The target is the competence protein ComFB from Bacillota, or possibly one domain of it.

Target sequence: MLMNYMEEIVSRYLDKILKDPEYASICKCNFCKDDIKAMALNNLNPFYITTKRGEVYAEYSSYEIQHQAEIIKEVIKAAEFVSLHPNH

Starting nanobody, numbered sequentially rather than by an antibody scheme: QVQLQESGGGLVQAGGSLRLSCAASGSILSILAAGWYRQAPGKQRELVAVIFAGSTLYADSVKGRFTISRDNAKNTVYLQMDSLRPEDTAVYYCNALIWSVGIYEYWGQGTQVTVSS

Predicted structure:
């Protein structure tokens, strides 16, 4: 099954960020979460995989600190933008 | 109008310690994420530590020796560098994602760290 593994990584970082007390005021509804994920994903390169081997490789590559920092910055920017422009 | 200024670099013997500071100044601001990069002569700049949302990440080469932290009241980010080695010699740059009027990424001018054997 074809999937963009960046969706899993972005979801993980968003969940981590939303647990921080500094982000307690951000709306956690599914619409706002999906808006945040979409905005972050649109500013990141996708990582398409089709197999378990591809999934292991994608997970290993995501541990490189430079890639982690890029993903984190895009998720944070998206979270702040959506919190200022909610669609509900 | 937002500026980042590093300080705390210098010359230190191997095994020693230094503490770098990165102060953000300007109008009212919030540091959303911050990191320290380093660049040794003839090498590409590399990220060594990041702090965001109550979490920290470190490059493998510095894990257990370097600690990133921040003081939000002072708008300052720190890098505590312990058990320094000659290969840690580099210019260290502060980088931050800052909310003020908008959300932008800023860089400091760098501070030299030299570790002698």
């Amino acid at each position: 099954m074809l999937m963009n593994y960046m969706e899993e990584i972005v979801s993980r970082y968003l969940d981590k960020i939303l647990k921080d007390p500094e982000y307690a005021s951000i709306c956690k509804c599914n619409f706002c979460k999906d808006d945040i994920k979409a905005m972050a994903l649109n500013n990141l390169n996708p990582f398409y995989i089709t197999t378990k081997r591809g999934e292991v490789y994608a997970e290993y590559s995501s541990y490189e600190i430079q890639h982690q920092a890029e993903i984190i910055k895009e998720v944070i920017k998206a979270a702040e933008f959506v919190s200022l422009h909610p669609n509900h | 109008q937002v500026q980042l200024q590093e300080s705390g670099g210098g010359l230190v013997q191997a095994g020693g310690s230094l503490r770098l500071s990165c102060a953000a100044s300007g109008s009212i601001l919030s540091i959303l994420a911050a990191g320290w990069y380093r660049q040794a002569p003839g090498k590409q700049r590399e990220l060594v530590a990041v702090i965001f949302a109550g979490s920290t990440l470190y490059a493998d080469s510095v894990k257990g020796r370097f600690t990133i932290s921040r003081d939000n009241a002072k708008n300052t980010v720190y890098l505590q560098m312990d058990s320094l080695r000659p290969e840690d010699t580099a210019v260290y740059y502060c980088n931050a994602l800052i909310w003020s009027v908008g959300i932008y990424e800023y860089w400091g001018q760098g501070t030299q760290v030299t570790v002698s054997s």

All structures and binding outcomes here are computer predictions, not measurements.

Q: In CDR2 of the binder, S55 grazes target K16 and A59 grazes target I65. Does the S55D, A59P variant enhance binding?

A: No, predicted binding falls, and no reliable pose emerges. Proline may strain the backbone, or aspartate may be costly to bury, but this round cannot separate them. The starting design remains the baseline.

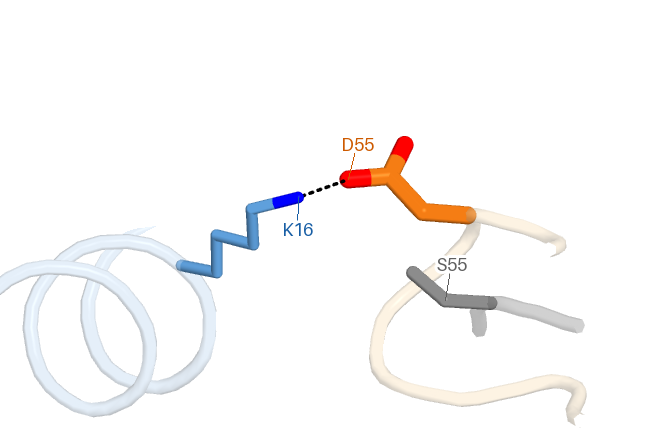
S55D beside target K16, with the old side chain gray, the new one orange and target residues blue. Dashes in these pictures mark polar contacts in a single prediction; the text follows the consensus of the predictions, so the two can differ.

Q: Binder E105, in CDR3, packs and forms a salt bridge with target K73. Would E105D make any difference?

A: Essentially none is predicted. Aspartate keeps both interactions, so the shorter acid seems sufficient. The change is not kept.

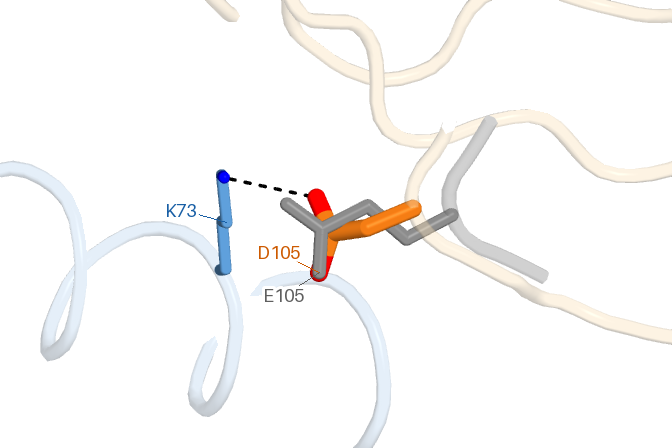
E105D with target K73.

Q: Binder L57, in CDR2, rests against target I65 and Q68. Does L57D improve the fit?

A: No, modelled binding worsens, and the pose becomes uncertain. A charged group is probably a poor partner for the nonpolar I65. Leucine stays.

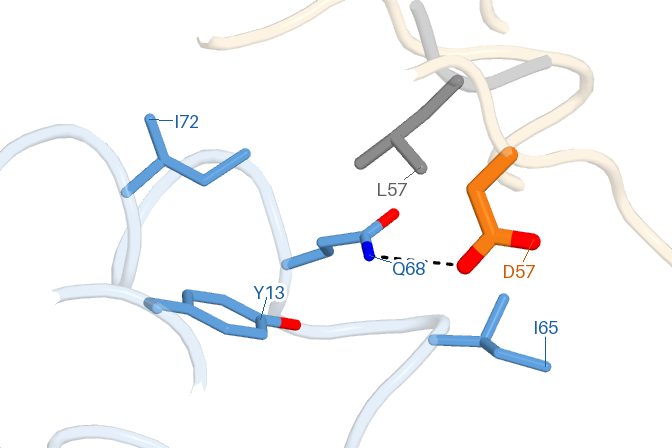
L57D among target Y13, I65, Q68 and I72.

Q: Binder L97, in CDR3, lies against target K73, I76 and K77. Does L97Q enhance binding?

A: No, predicted binding drops sharply, with no dependable pose. Lysines have long hydrocarbon stems, and together with I76 these likely form a greasy patch that suits leucine better than a polar amide. L97 is retained.

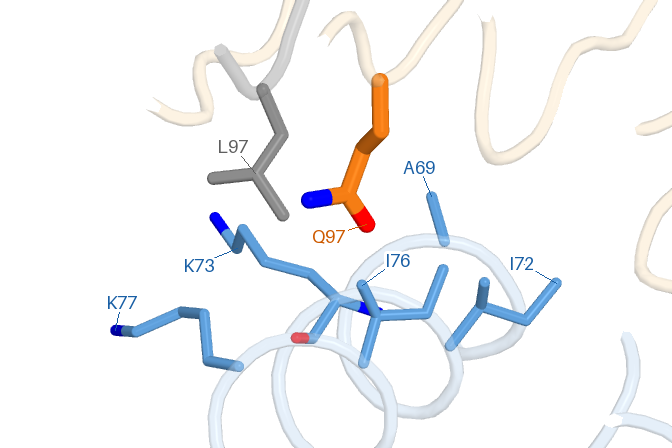
L97Q with target A69, I72, K73, I76 and K77.

Q: Binder V50, in CDR2, packs against target I65. Would V50N bind any differently?

A: Yes, more weakly by prediction, and the binder cannot be placed with confidence. Asparagine would presumably give up water without finding a hydrogen-bond partner on isoleucine. The baseline holds.

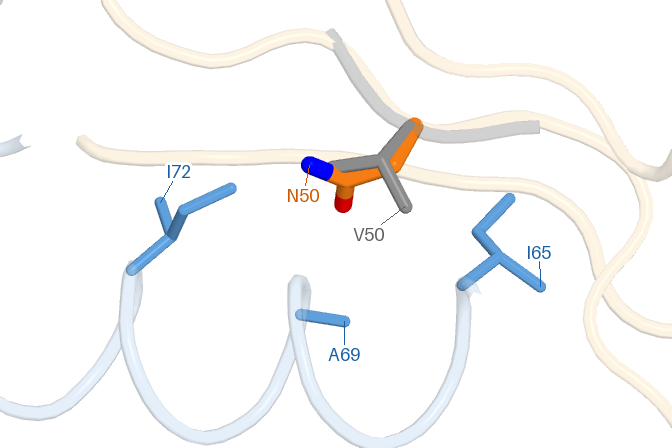
V50N laid onto the earlier design's pose, near target I65, A69 and I72.

Q: Binder F52, in CDR2, contacts target Y13, I17, I72 and I76, while binder E105 pairs with target K73. Do F52H and E105D together improve the fit?

A: No, computed binding is far worse, and no trustworthy pose is found. Since E105D alone made little difference, F52H is the likely cause: histidine is smaller and more polar than this hydrophobic cluster seems to accept. Both changes are dropped.

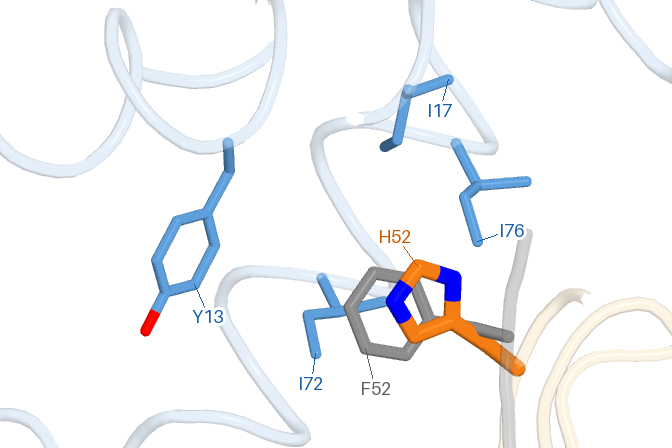
F52H amid target Y13, I17, I72 and I76.

Q: In the binder's CDR1, I28 has no lasting target contact and L32 leans on target I76 and E80. Does the I28N, L32K variant enhance binding?

A: Yes, predicted binding improves, and this becomes the baseline. K32 forms a salt bridge with E80, packs against target Y23 and hydrogen-bonds to it through the backbone. Binder Y37 and S55 gain hydrogen bonds to target K73 and K16 respectively, and binder L47 reaches target Q66. N28 still makes no steady contact. The new charge pair is a plausible explanation, though neither change is tested alone.

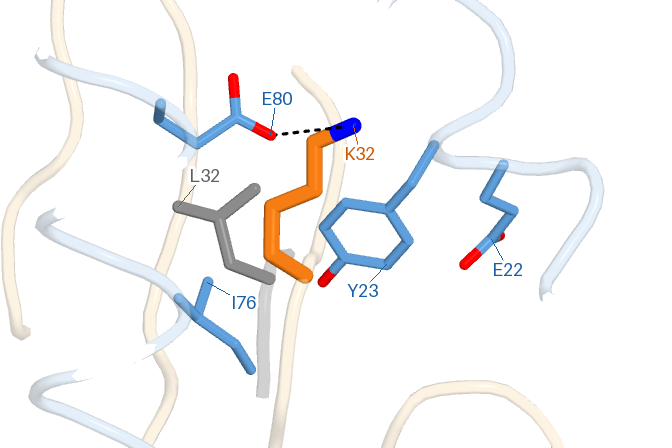
L32K with target E22, Y23, I76 and E80.

Q: Binder K32 now engages target Y23 and E80, and Y58 in CDR2 only brushes target I65. Would K32I with Y58F bind any differently?

A: Yes, it is expected to bind more weakly. I32 keeps the Y23 contacts and touches target I76, but the salt bridge is gone, while F58 still only brushes I65. Elsewhere, binder Y37 and G54 lose hydrogen bonds, and binder R70 switches from target E22 to D20. This fits a useful charge at position 32, although Y58F could contribute. Neither change is kept.

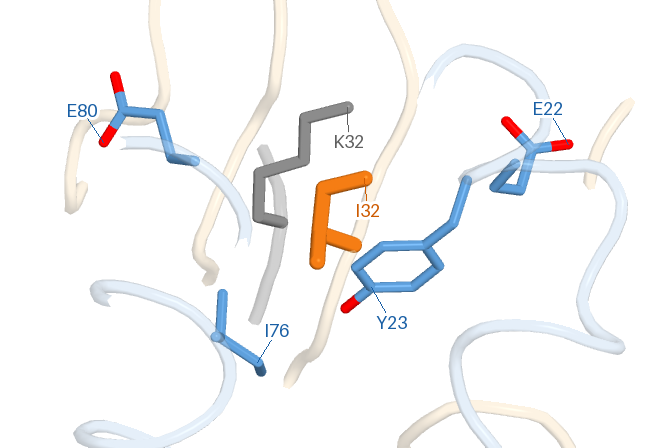
K32I with target E22, Y23, I76 and E80.

Q: Binder A59 has only a glancing contact with target I65. Does A59I improve the fit?

A: No, modelled binding is about the same. The larger side chain finds no steady partner, and binder L47 merely trades target Q66 for A69. Alanine stays.

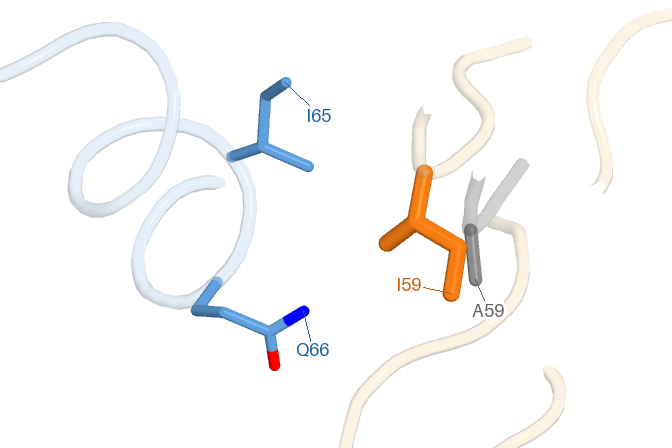
A59I near target I65 and Q66.

Q: Binder A33, in CDR1, just reaches target I76. Does A33M enhance binding?

A: Yes, predicted binding is stronger. Methionine packs against target A69, I72, K73 and I76, and binder S55 also settles against target K16. The long, flexible, nonpolar chain probably fills space that alanine left empty. M33 joins the baseline.

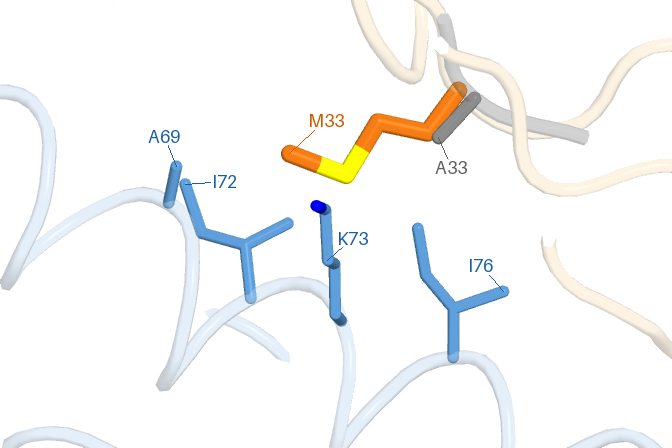
A33M with target A69, I72, K73 and I76.

Q: Binder A59 still sits lightly against target I65. Would A59S make any difference?

A: Essentially none is computed. Serine makes the same faint contact, which suggests that this position contributes little. The baseline is unchanged.

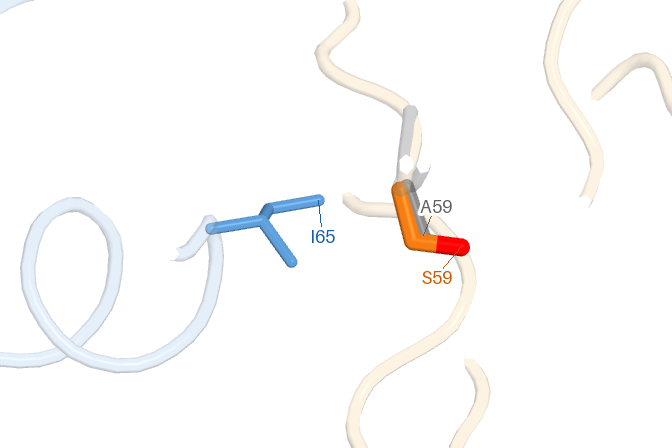
A59S beside target I65.

Q: Binder T56, in CDR2, makes no steady contact with the target. Does T56A improve the fit?

A: No, predicted binding barely moves. Alanine has no steady partner either, and neighbouring S55 stops packing against target K16 at little apparent cost. Threonine stays.

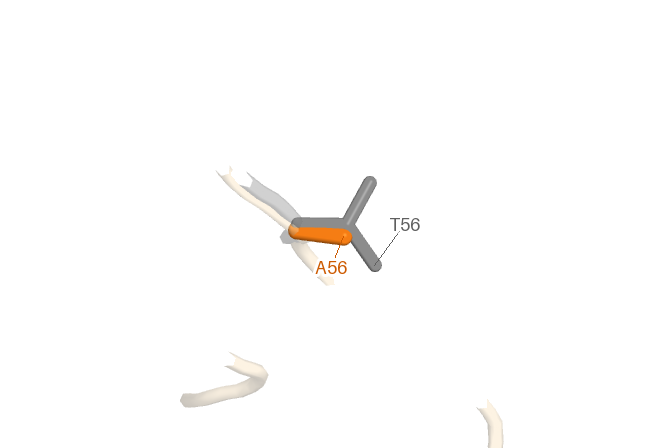
T56A, with no target residue close enough to draw.

Q: Binder E105 holds its salt bridge to target K73 in the present baseline. Does E105D enhance binding here?

A: No, modelled binding is essentially unaltered. The bridge survives, although binder Y37 loses its hydrogen bond to K73 and binder S55 its packing on target K16. Either acid seems to serve, and E105 remains.

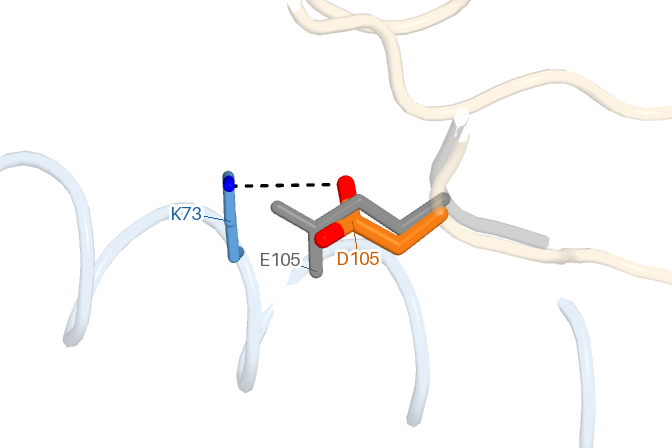
E105D with target K73.

Q: Binder I31, in CDR1, skims target E22. Would I31H bind any differently?

A: Yes, far more weakly by prediction. H31 packs against E22 and makes backbone hydrogen bonds to target E22 and Y23, but neighbouring K32 loses its own contacts with both. Histidine may shift the loop and displace a better arrangement, though the contacts do not fully explain so large a drop. I31 is retained.

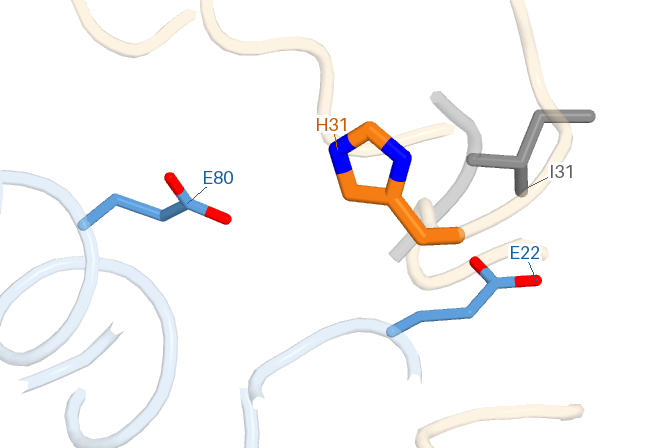
I31H near target E22 and E80.

Q: Binder S55 packs and hydrogen-bonds with target K16, and binder L57 rests on target I65. Do S55H and L57I improve the fit?

A: No, computed binding is about level. H55 keeps the packing without the hydrogen bond, while I57 touches I65 and target Q68. Binder F52 loses contact with K16, and binder G54 its hydrogen bond to target D20. The pair seems tolerated, though gains and losses could be cancelling. Neither is carried forward.

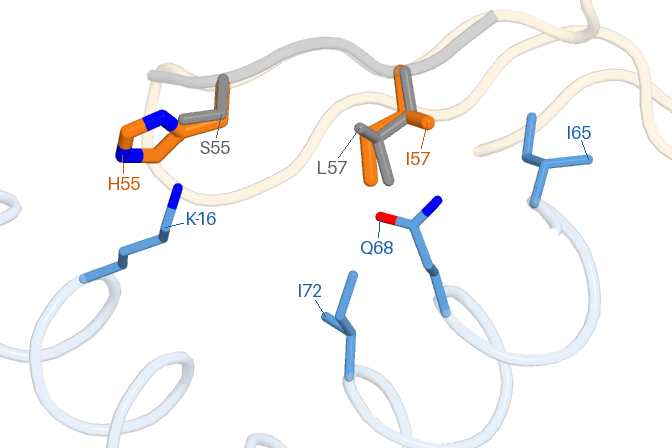
S55H and L57I with target K16, I65, Q68 and I72.

Q: Binder M33 nestles against target A69, I72, K73 and I76. Does M33D enhance binding?

A: No, predicted binding is reduced. Aspartate gains a salt bridge to K73 and still touches I76, but gives up A69 and I72. Binder Y37 loses its hydrogen bond to K73, and binder K32 its bond to the backbone of target E22. A charge pair apparently cannot replace the nonpolar filling, so methionine stays.

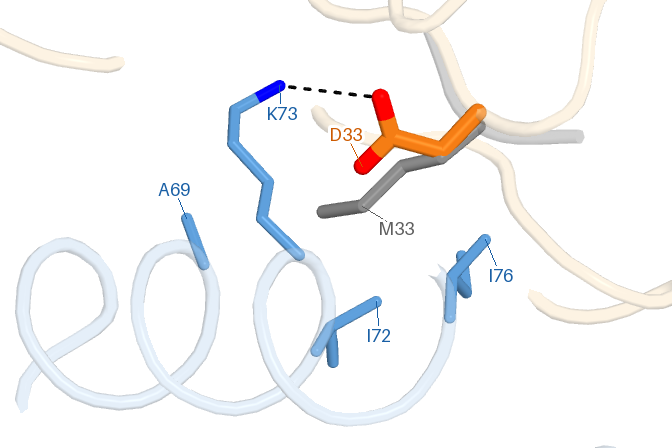
M33D with target A69, I72, K73 and I76.

Q: Which design comes out best?

A: The one carrying I28N, L32K and A33M. It is predicted to bind far better than the starting nanobody, with moderate confidence in the modelled interface.

Its sequence: QVQLQESGGGLVQAGGSLRLSCAASGSNLSIKMAGWYRQAPGKQRELVAVIFAGSTLYADSVKGRFTISRDNAKNTVYLQMDSLRPEDTAVYYCNALIWSVGIYEYWGQGTQVTVSS

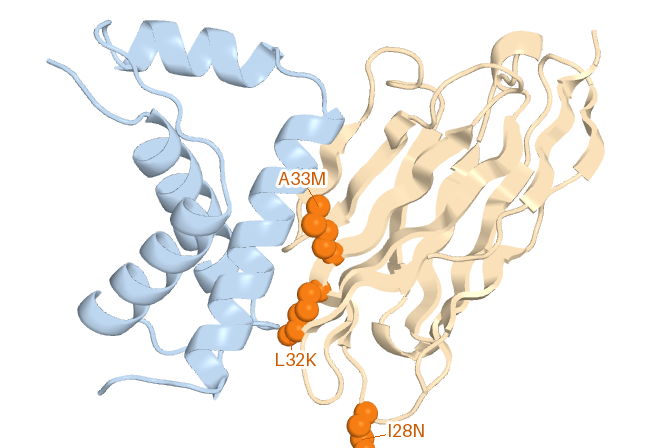
The final complex, with the target pale blue, the binder pale orange and the changed side chains as orange spheres.

Q: What does this target want from a binder?

A: The predictions favor nonpolar cover for its helical surface: phenylalanine at binder position 52 against target Y13, I17 and I72, methionine at 33 and leucine at 97 around target K73 and I76, and aliphatic residues at 50 and 57 over target I65.

Around that core, they favor matched charges, with lysine at binder position 32 for target E80 and either acid at 105 for target K73. Binder R70 and N72 also hold target E22 in the final model, though neither is varied. Binder positions 56 and 59 look tolerant of the single changes tried, but offer no gain.

The predictions argue against polar or charged replacements at binder positions 33, 50, 52, 57 and 97, even where a salt bridge results, and against histidine at 31, whose new contacts come at its neighbour's expense.